Engineer: The target is a bacterial anti-sigma factor antagonist.

Target sequence: MRNSLKGVRMEVIEKKQDGICILTLSGRLDANSSEEFREKILQIIEDGAKKVILDCENLNYISSAGLRVVLEATKEIKRHEGKIMLCALQDYIKEVFEVAKFDAFLPIGGSVEGALKEF

Starting nanobody, numbered sequentially along its chain: ELQLVESGGGLVQAGGSLTVSCAASGFTFESFVDHWSRQAPGKERELVATIFDDGFTFYADTVKGRFTISRDNAKNTLYLQMNSLKPEDTAMYYCARVRFDPFVSIYWGQGTQVTVSG

Structure prediction before any mutation:
Amino acid sequence: MRNSLKGVRMEVIEKKQDGICILTLSGRLDANSSEEFREKILQIIEDGAKKVILDCENLNYISSAGLRVVLEATKEIKRHEGKIMLCALQDYIKEVFEVAKFDAFLPIGGSVEGALKEF
Amino acid sequence: ELQLVESGGGLVQAGGSLTVSCAASGFTFESFVDHWSRQAPGKERELVATIFDDGFTFYADTVKGRFTISRDNAKNTLYLQMNSLKPEDTAMYYCARVRFDPFVSIYWGQGTQVTVSG
């Protein structure tokens, strides 16, 4: 059986609600999945999305390569006067952002519902 | 022993420039992200600039266009070039190195004081 990554594959499910693009991330955002995610999120921004929520409830891991992509997307959406919020971070992922102080660069919400109200 | 040692801080007039440096030693892990943070009196420490192991950089809005983070891998030294300095940039500046694997951890230097007088 083919092993994607040859490992755990990250999946991204896109939907829109109230003019906000919600991306549900599942699996691992690491060196092997980061380029595919990068292409997708940058294309969404290029297509005109200005309000993006990353729903991280099922995101089990993020590496430095993954964080790099999220920050790159934050930089790019700001050029289009838009905003990205991360929501529902699992405790490990939340710890990475807080310990490293990267929450200073990224809006982090508790839930998708709460983040929808903040746009 | 893992060490980050900042240097190059000092007093500078508003509108001036200053470069601070951070020498890293003893680090053996493979995946890291470096950054500069600062702490003004009575304020929380804030992230200023970040550089990834592939050279990608990201800046706080308050310093964007004025500050440049860089790293010399041969010297294992991190730099922050600060231009167009304002009194609001007065702070203790800290370098940090973040390891991601197997667990996230952050290593801080002792800091170097930058004072911008108007």

Analyst: All the structures and binding effects we discuss are computed predictions, not measurements.

Engineer: The first trial is p.Asp101Glu in CDR3, where the binder's aspartate hydrogen-bonds to target Tyr61. What happens?

Analyst: Predicted affinity rises, and this variant becomes the reference. Glutamate keeps the bond, and binder Thr50 gains contact with target Phe105. The longer side chain may reach Tyr61 more comfortably, though the contacts offer little explanation.

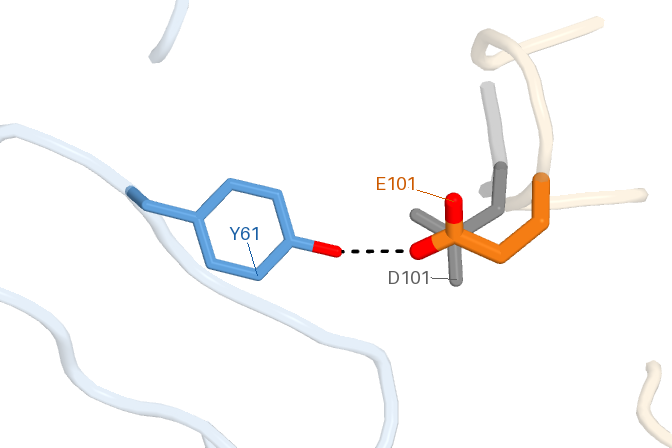
The site of p.Asp101Glu beside target Tyr61, with the old side chain gray, the new one orange and the target blue. These views use one predicted model apiece and draw its polar contacts as dashes; the text counts only contacts that most of the models share.

Engineer: In CDR1, His35 hydrogen-bonds to the backbone of target Ala100 and rests against Phe102. What does p.His35Trp do?

Analyst: It underperforms in silico, so the reference stands. Tryptophan contacts only Ala100, while binder Leu47 loses target Lys101 and binder Thr50 loses Phe102 and Phe105. The larger ring probably fits poorly and disturbs its neighbours.

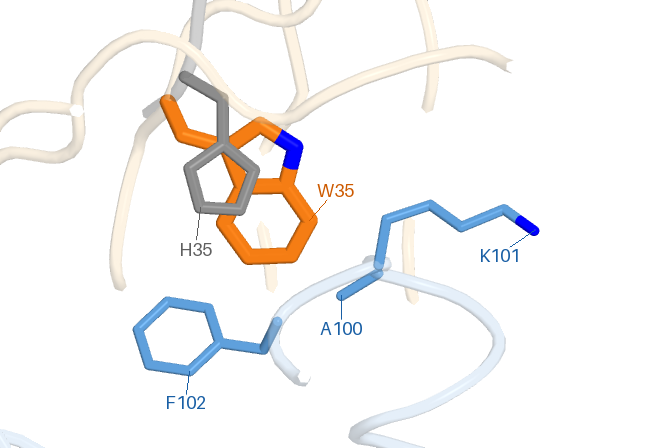
The change p.His35Trp near target Ala100, Lys101 and Phe102.

Engineer: Next is p.Phe56Met + p.Phe100Asp. Phe56 in CDR2 lies against target Arg68, Leu71 and Glu72, and Phe100 in CDR3 covers Ser63, Ser64, Leu67 and Val96.

Analyst: Predicted affinity falls sharply, and neither change is kept. The binder shifts, with Met56 retaining only Arg68. Asp100 hydrogen-bonds to target Ser64 and, through its backbone, Tyr61, but leaves Leu67 and Val96. Lost hydrophobic contact is a plausible cause at either position.

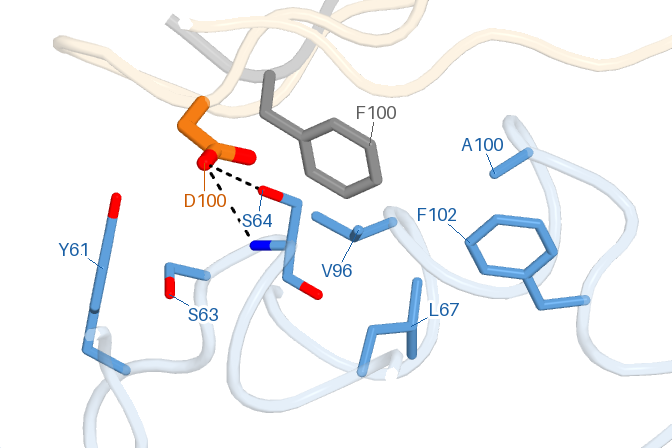
The change p.Phe100Asp among target Tyr61, Ser63, Ser64, Leu67 and Val96.

Engineer: What about p.Val98Tyr? This CDR3 valine touches target Ala100.

Analyst: The predicted effect is strongly negative, so valine stays. Tyrosine still meets Ala100, but binder Leu47, Thr50 and Val104 lose target Lys101, Phe105 and Val99, respectively. That suggests the bulky ring pushes the surfaces apart.

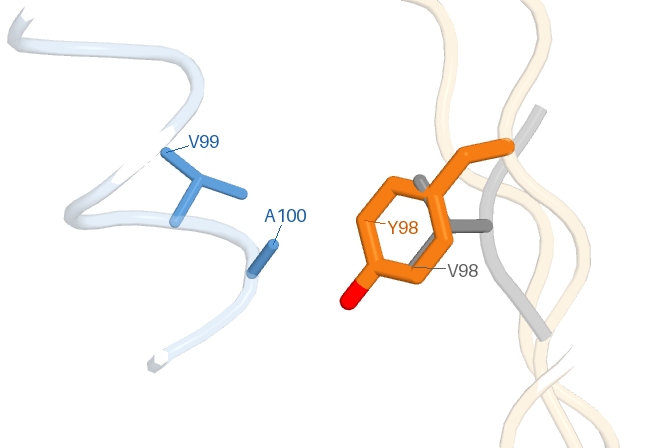
The change p.Val98Tyr beside target Val99 and Ala100.

Engineer: Ile106 in CDR3 sits against target Val99. How does p.Ile106Met fare?

Analyst: Predicted affinity is about the same, and the reference holds. Methionine reaches target Ala100 as well as Val99, while binder Thr50 loses target Phe105. A flexible hydrophobic chain seems to serve as well as a branched one.

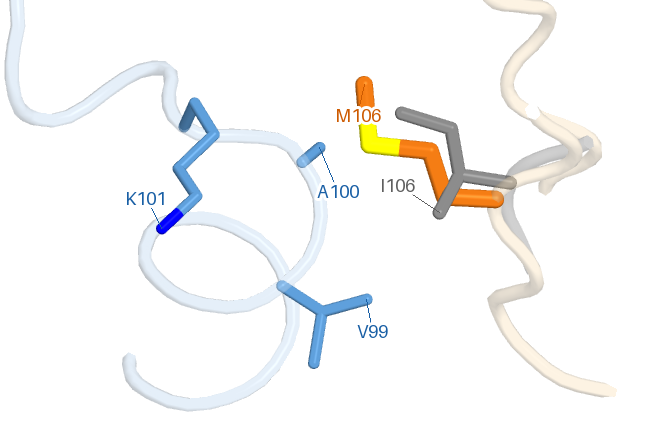
The change p.Ile106Met with target Val99, Ala100 and Lys101.

Engineer: And p.Phe100Gln, replacing the CDR3 ring that covers target Ser63, Ser64, Leu67 and Val96?

Analyst: The modelled interface deteriorates greatly, and the change is dropped. Glutamine stays against both serines and hydrogen-bonds to the Ser64 backbone, while its own backbone bonds to target Tyr61. It loses Leu67 and Val96, and polar bonds apparently cannot replace nonpolar contact on this patch.

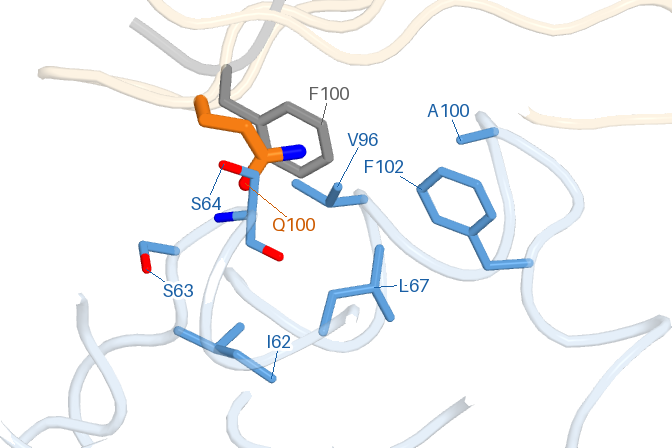
The change p.Phe100Gln among target Ser63, Ser64, Leu67 and Val96.

Engineer: Val33 in CDR1 contacts target Phe102. What comes of p.Val33Trp?

Analyst: Predicted affinity is far lower, so the reference keeps valine. Tryptophan touches target Ser64, Leu67 and Ala100 in addition to Phe102, so lost contact is not the explanation. It may be crowding a space suited to a small residue.

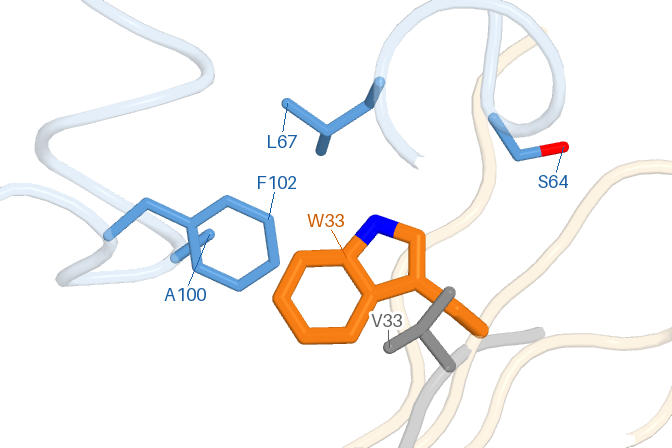
The change p.Val33Trp with target Ser64, Leu67, Ala100 and Phe102.

Engineer: Now take p.Phe58Met + p.Phe100Val. Phe58 in CDR2 meets target Leu71, Thr74, Lys75 and Phe105, and Phe100 still covers Ser63, Ser64, Leu67 and Val96.

Analyst: The pair outperforms the reference in silico and replaces it. Met58 gives up only Thr74, and Val100 only Val96. The backbones of binder Thr57 and Pro102 gain hydrogen bonds to target Lys75 and Tyr92, respectively, and binder Glu101 trades Tyr61 for the target's Ser64 backbone. Smaller side chains that remain hydrophobic may let the loops settle closer, but neither change can be credited alone.

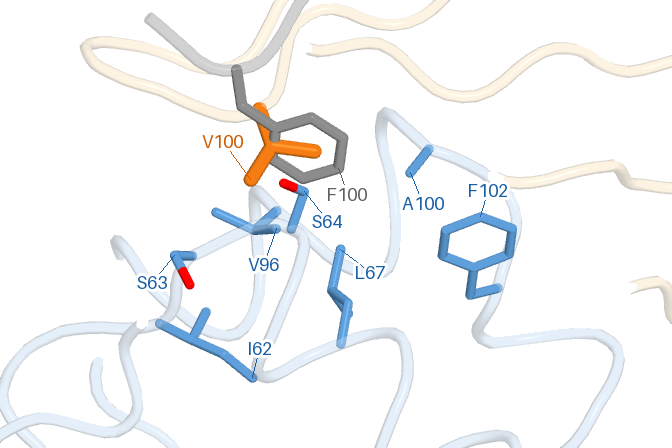
The change p.Phe100Val among target Ser63, Ser64, Leu67 and Val96.

Engineer: What does p.Ile106Leu do at the CDR3 contact with target Val99?

Analyst: The predicted effect is neutral, and isoleucine stays. Leucine keeps Val99, which is probably what this position needs. Binder His35 loses its bond to target Ala100 and its contact with Phe102, and binder Val100 leaves target Leu67, at no evident net cost.

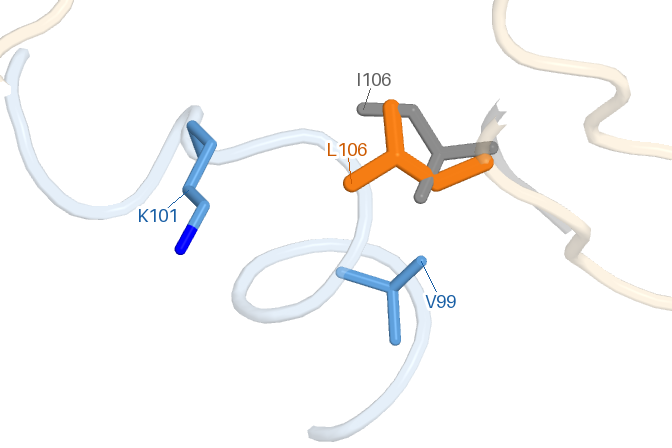
The change p.Ile106Leu beside target Val99 and Lys101.

Engineer: Glu101 in CDR3 now hydrogen-bonds to the side chain and backbone of target Ser64. What if p.Glu101Arg reverses its charge?

Analyst: Predicted affinity hardly moves, so glutamate remains. Arginine lies against target Tyr61 instead. Binder Leu47 and Met58 gain target Phe102 and Thr74, respectively, while binder His35 loses its Ala100 bond and Phe102 contact, and binder Pro102 its Tyr92 bond. These shifts may cancel, and a negative charge seems unnecessary here.

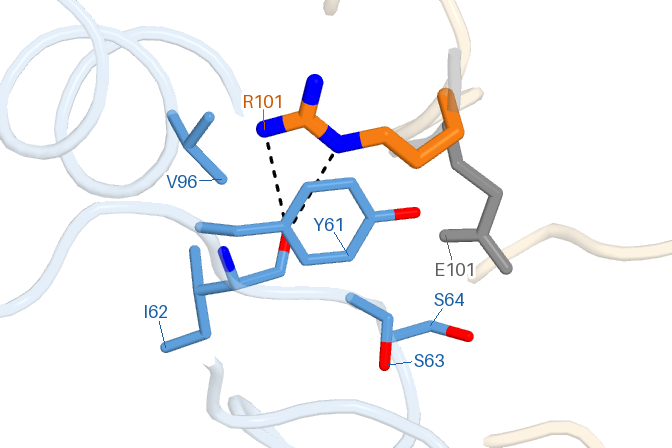
The change p.Glu101Arg near target Tyr61, Ser63 and Ser64.

Engineer: Ser105 in CDR3 only grazes target Val99. How about p.Ser105Arg?

Analyst: It performs about like the reference in silico and is not adopted. Arginine also just brushes Val99, so this side chain probably points mostly into solvent.

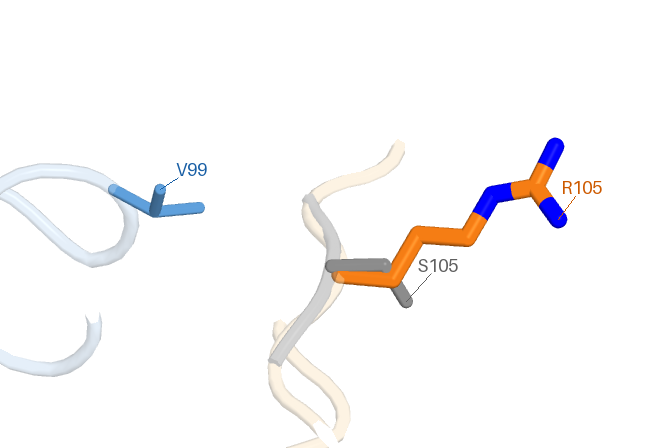
The change p.Ser105Arg beside target Val99.

Engineer: Then comes p.Val33Arg, at the CDR1 valine resting on target Phe102.

Analyst: Predicted affinity falls steeply, and valine is retained. Arginine scarcely contacts Phe102, binder Ser31 loses its bond to target Ser64, and binder His35 loses its Ala100 bond and Phe102 contact. Together with the tryptophan result, this suggests there is little room, and a charge beside nonpolar surface may add to the cost.

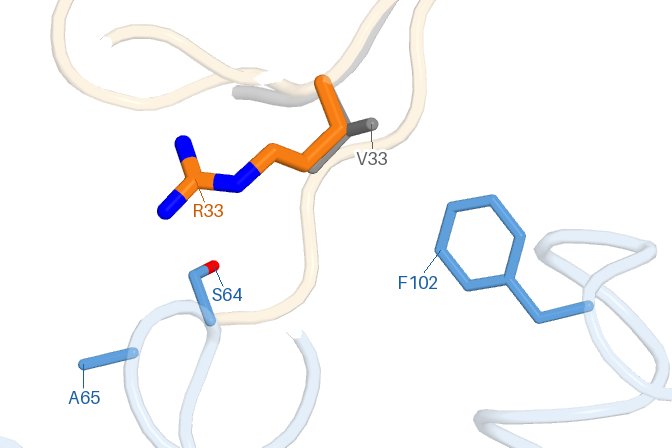
The change p.Val33Arg with target Ser64, Ala65 and Phe102.

Engineer: What about p.Phe52Leu + p.Phe56Val in CDR2? Phe52 contacts target Leu67, Arg68, Leu71 and Phe102, while Phe56 spans Arg68, Leu71, Glu72 and Lys75.

Analyst: The predicted effect is strongly negative, leaving the reference in place. Each new residue holds only Arg68. Binder Asp53 and Val98 gain target Ser64 and Val99, respectively, but binder His35 loses its Ala100 bond and Phe102 contact, and binder Glu101 its bond to the Ser64 backbone. Uncovering the target helix around Leu71 is the likely cost, though this trial cannot separate the changes.

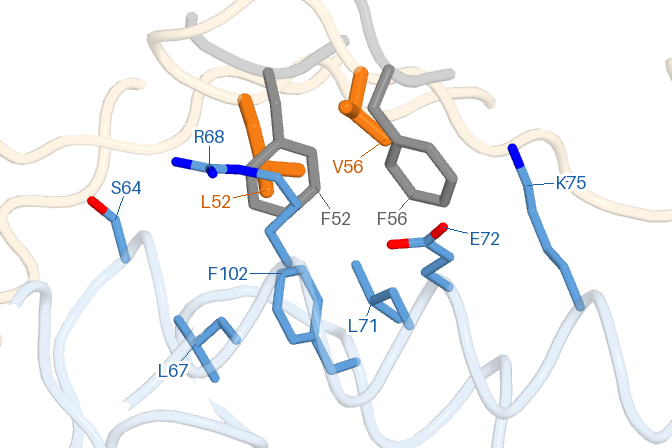
The changes p.Phe52Leu + p.Phe56Val along target Leu67, Arg68, Leu71, Glu72 and Lys75.

Engineer: Met58 in CDR2 touches target Leu71, Lys75 and Phe105. What follows from p.Met58Ile?

Analyst: Predicted affinity is essentially unchanged, so methionine stays. Isoleucine keeps Leu71 and Phe105 but not Lys75. Binder His35 again loses its Ala100 bond and Phe102 contact, and binder Pro102 its Tyr92 bond. The hydrophobic partners appear to matter most for position 58.

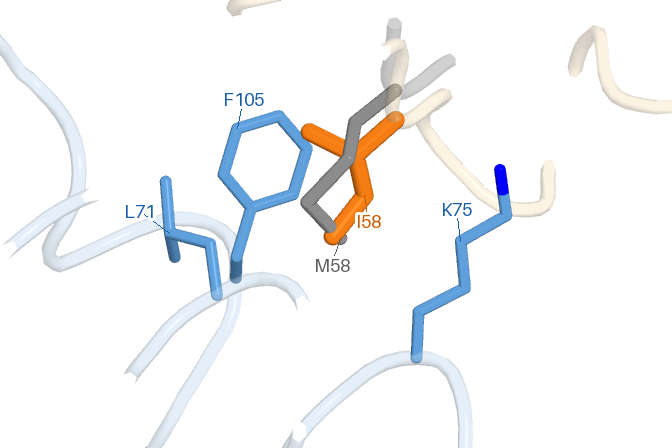
The change p.Met58Ile with target Leu71, Lys75 and Phe105.

Engineer: And p.Phe52Leu alone, at the CDR2 ring against target Leu67, Arg68, Leu71 and Phe102?

Analyst: The modelled interface improves, making this the reference. Leucine keeps all but Phe102. Binder Ser31 and Asp53 gain hydrogen bonds to target Ser64, and binder Val98 reaches target Val99. Binder His35 loses its Ala100 bond and Phe102 contact, and binder Asp54 stops packing against target Arg68, though their salt bridge is present. Leucine may fit the helix more snugly. The earlier pair's decline therefore points to p.Phe56Val, alone or through shrinking both residues together.

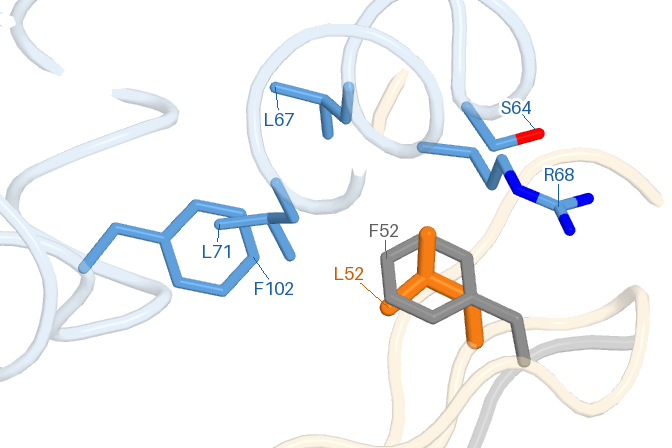
The change p.Phe52Leu among target Ser64, Leu67, Arg68, Leu71 and Phe102.

Engineer: His35 in CDR1 now lies against target Ala100 and Lys101. How does p.His35Phe compare?

Analyst: Predicted affinity is lower, and histidine stays. Phenylalanine keeps both partners, and binder Phe32 gains target Ser63, Ser64 and Leu67. However, binder Ser31 loses its bonds to Ser64, and binder Val100 leaves Ser63. As with tryptophan, a larger, less polar ring may unsettle the surrounding contacts.

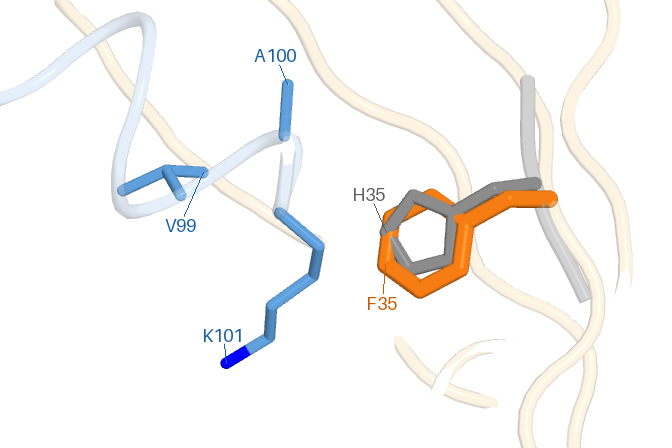
The change p.His35Phe near target Val99, Ala100 and Lys101.

Engineer: Which design comes out best overall?

Analyst: The one carrying p.Phe52Leu + p.Phe58Met + p.Phe100Val + p.Asp101Glu. Its predicted affinity is far higher than the starting design's, and its interface is modelled with confidence.

Its sequence is: ELQLVESGGGLVQAGGSLTVSCAASGFTFESFVDHWSRQAPGKERELVATILDDGFTMYADTVKGRFTISRDNAKNTLYLQMNSLKPEDTAMYYCARVRVEPFVSIYWGQGTQVTVSG

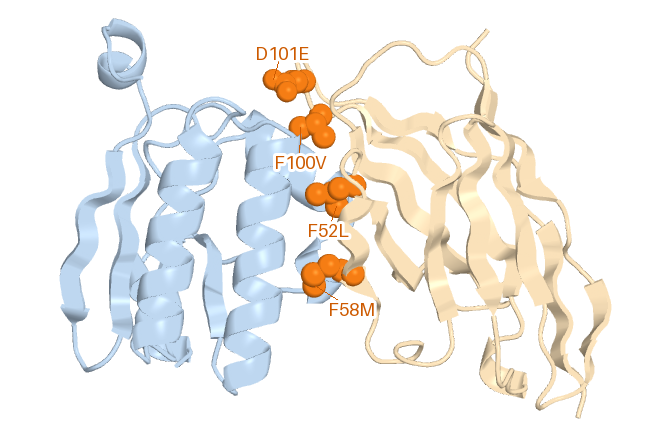
The whole final complex, with the target pale blue, the binder pale orange and the side chains that differ from the start as orange spheres.

Engineer: So what does this target want from a binder?

Analyst: The predictions favor well-sized hydrophobic side chains over the target's Leu67, Leu71, Phe102 and Phe105. In the binder's CDR2, that means leucine at 52, methionine or isoleucine at 58, and probably phenylalanine at 56, although it is only ever replaced alongside another change. Binder positions 33 and 98 favor compact valine, 35 favors histidine, and 100 favors a nonpolar residue.

Around that core, binder Ser31 and Asp53 hydrogen-bond to target Ser64, and binder Asp54 pairs with target Arg68. Framework Leu47 and Trp108 meet target Lys101. None of those binder residues is varied here. Beside target Tyr61, binder position 101 favors glutamate over aspartate and tolerates arginine. Position 106 accepts several aliphatic chains, and 105 takes serine or arginine.

The predictions argue against bulky residues at binder positions 33 and 98, larger rings at 35, polar residues at 100, and shrinking 52 and 56 together. Extra contacts alone do not ensure higher predicted affinity, and fit appears to count for more.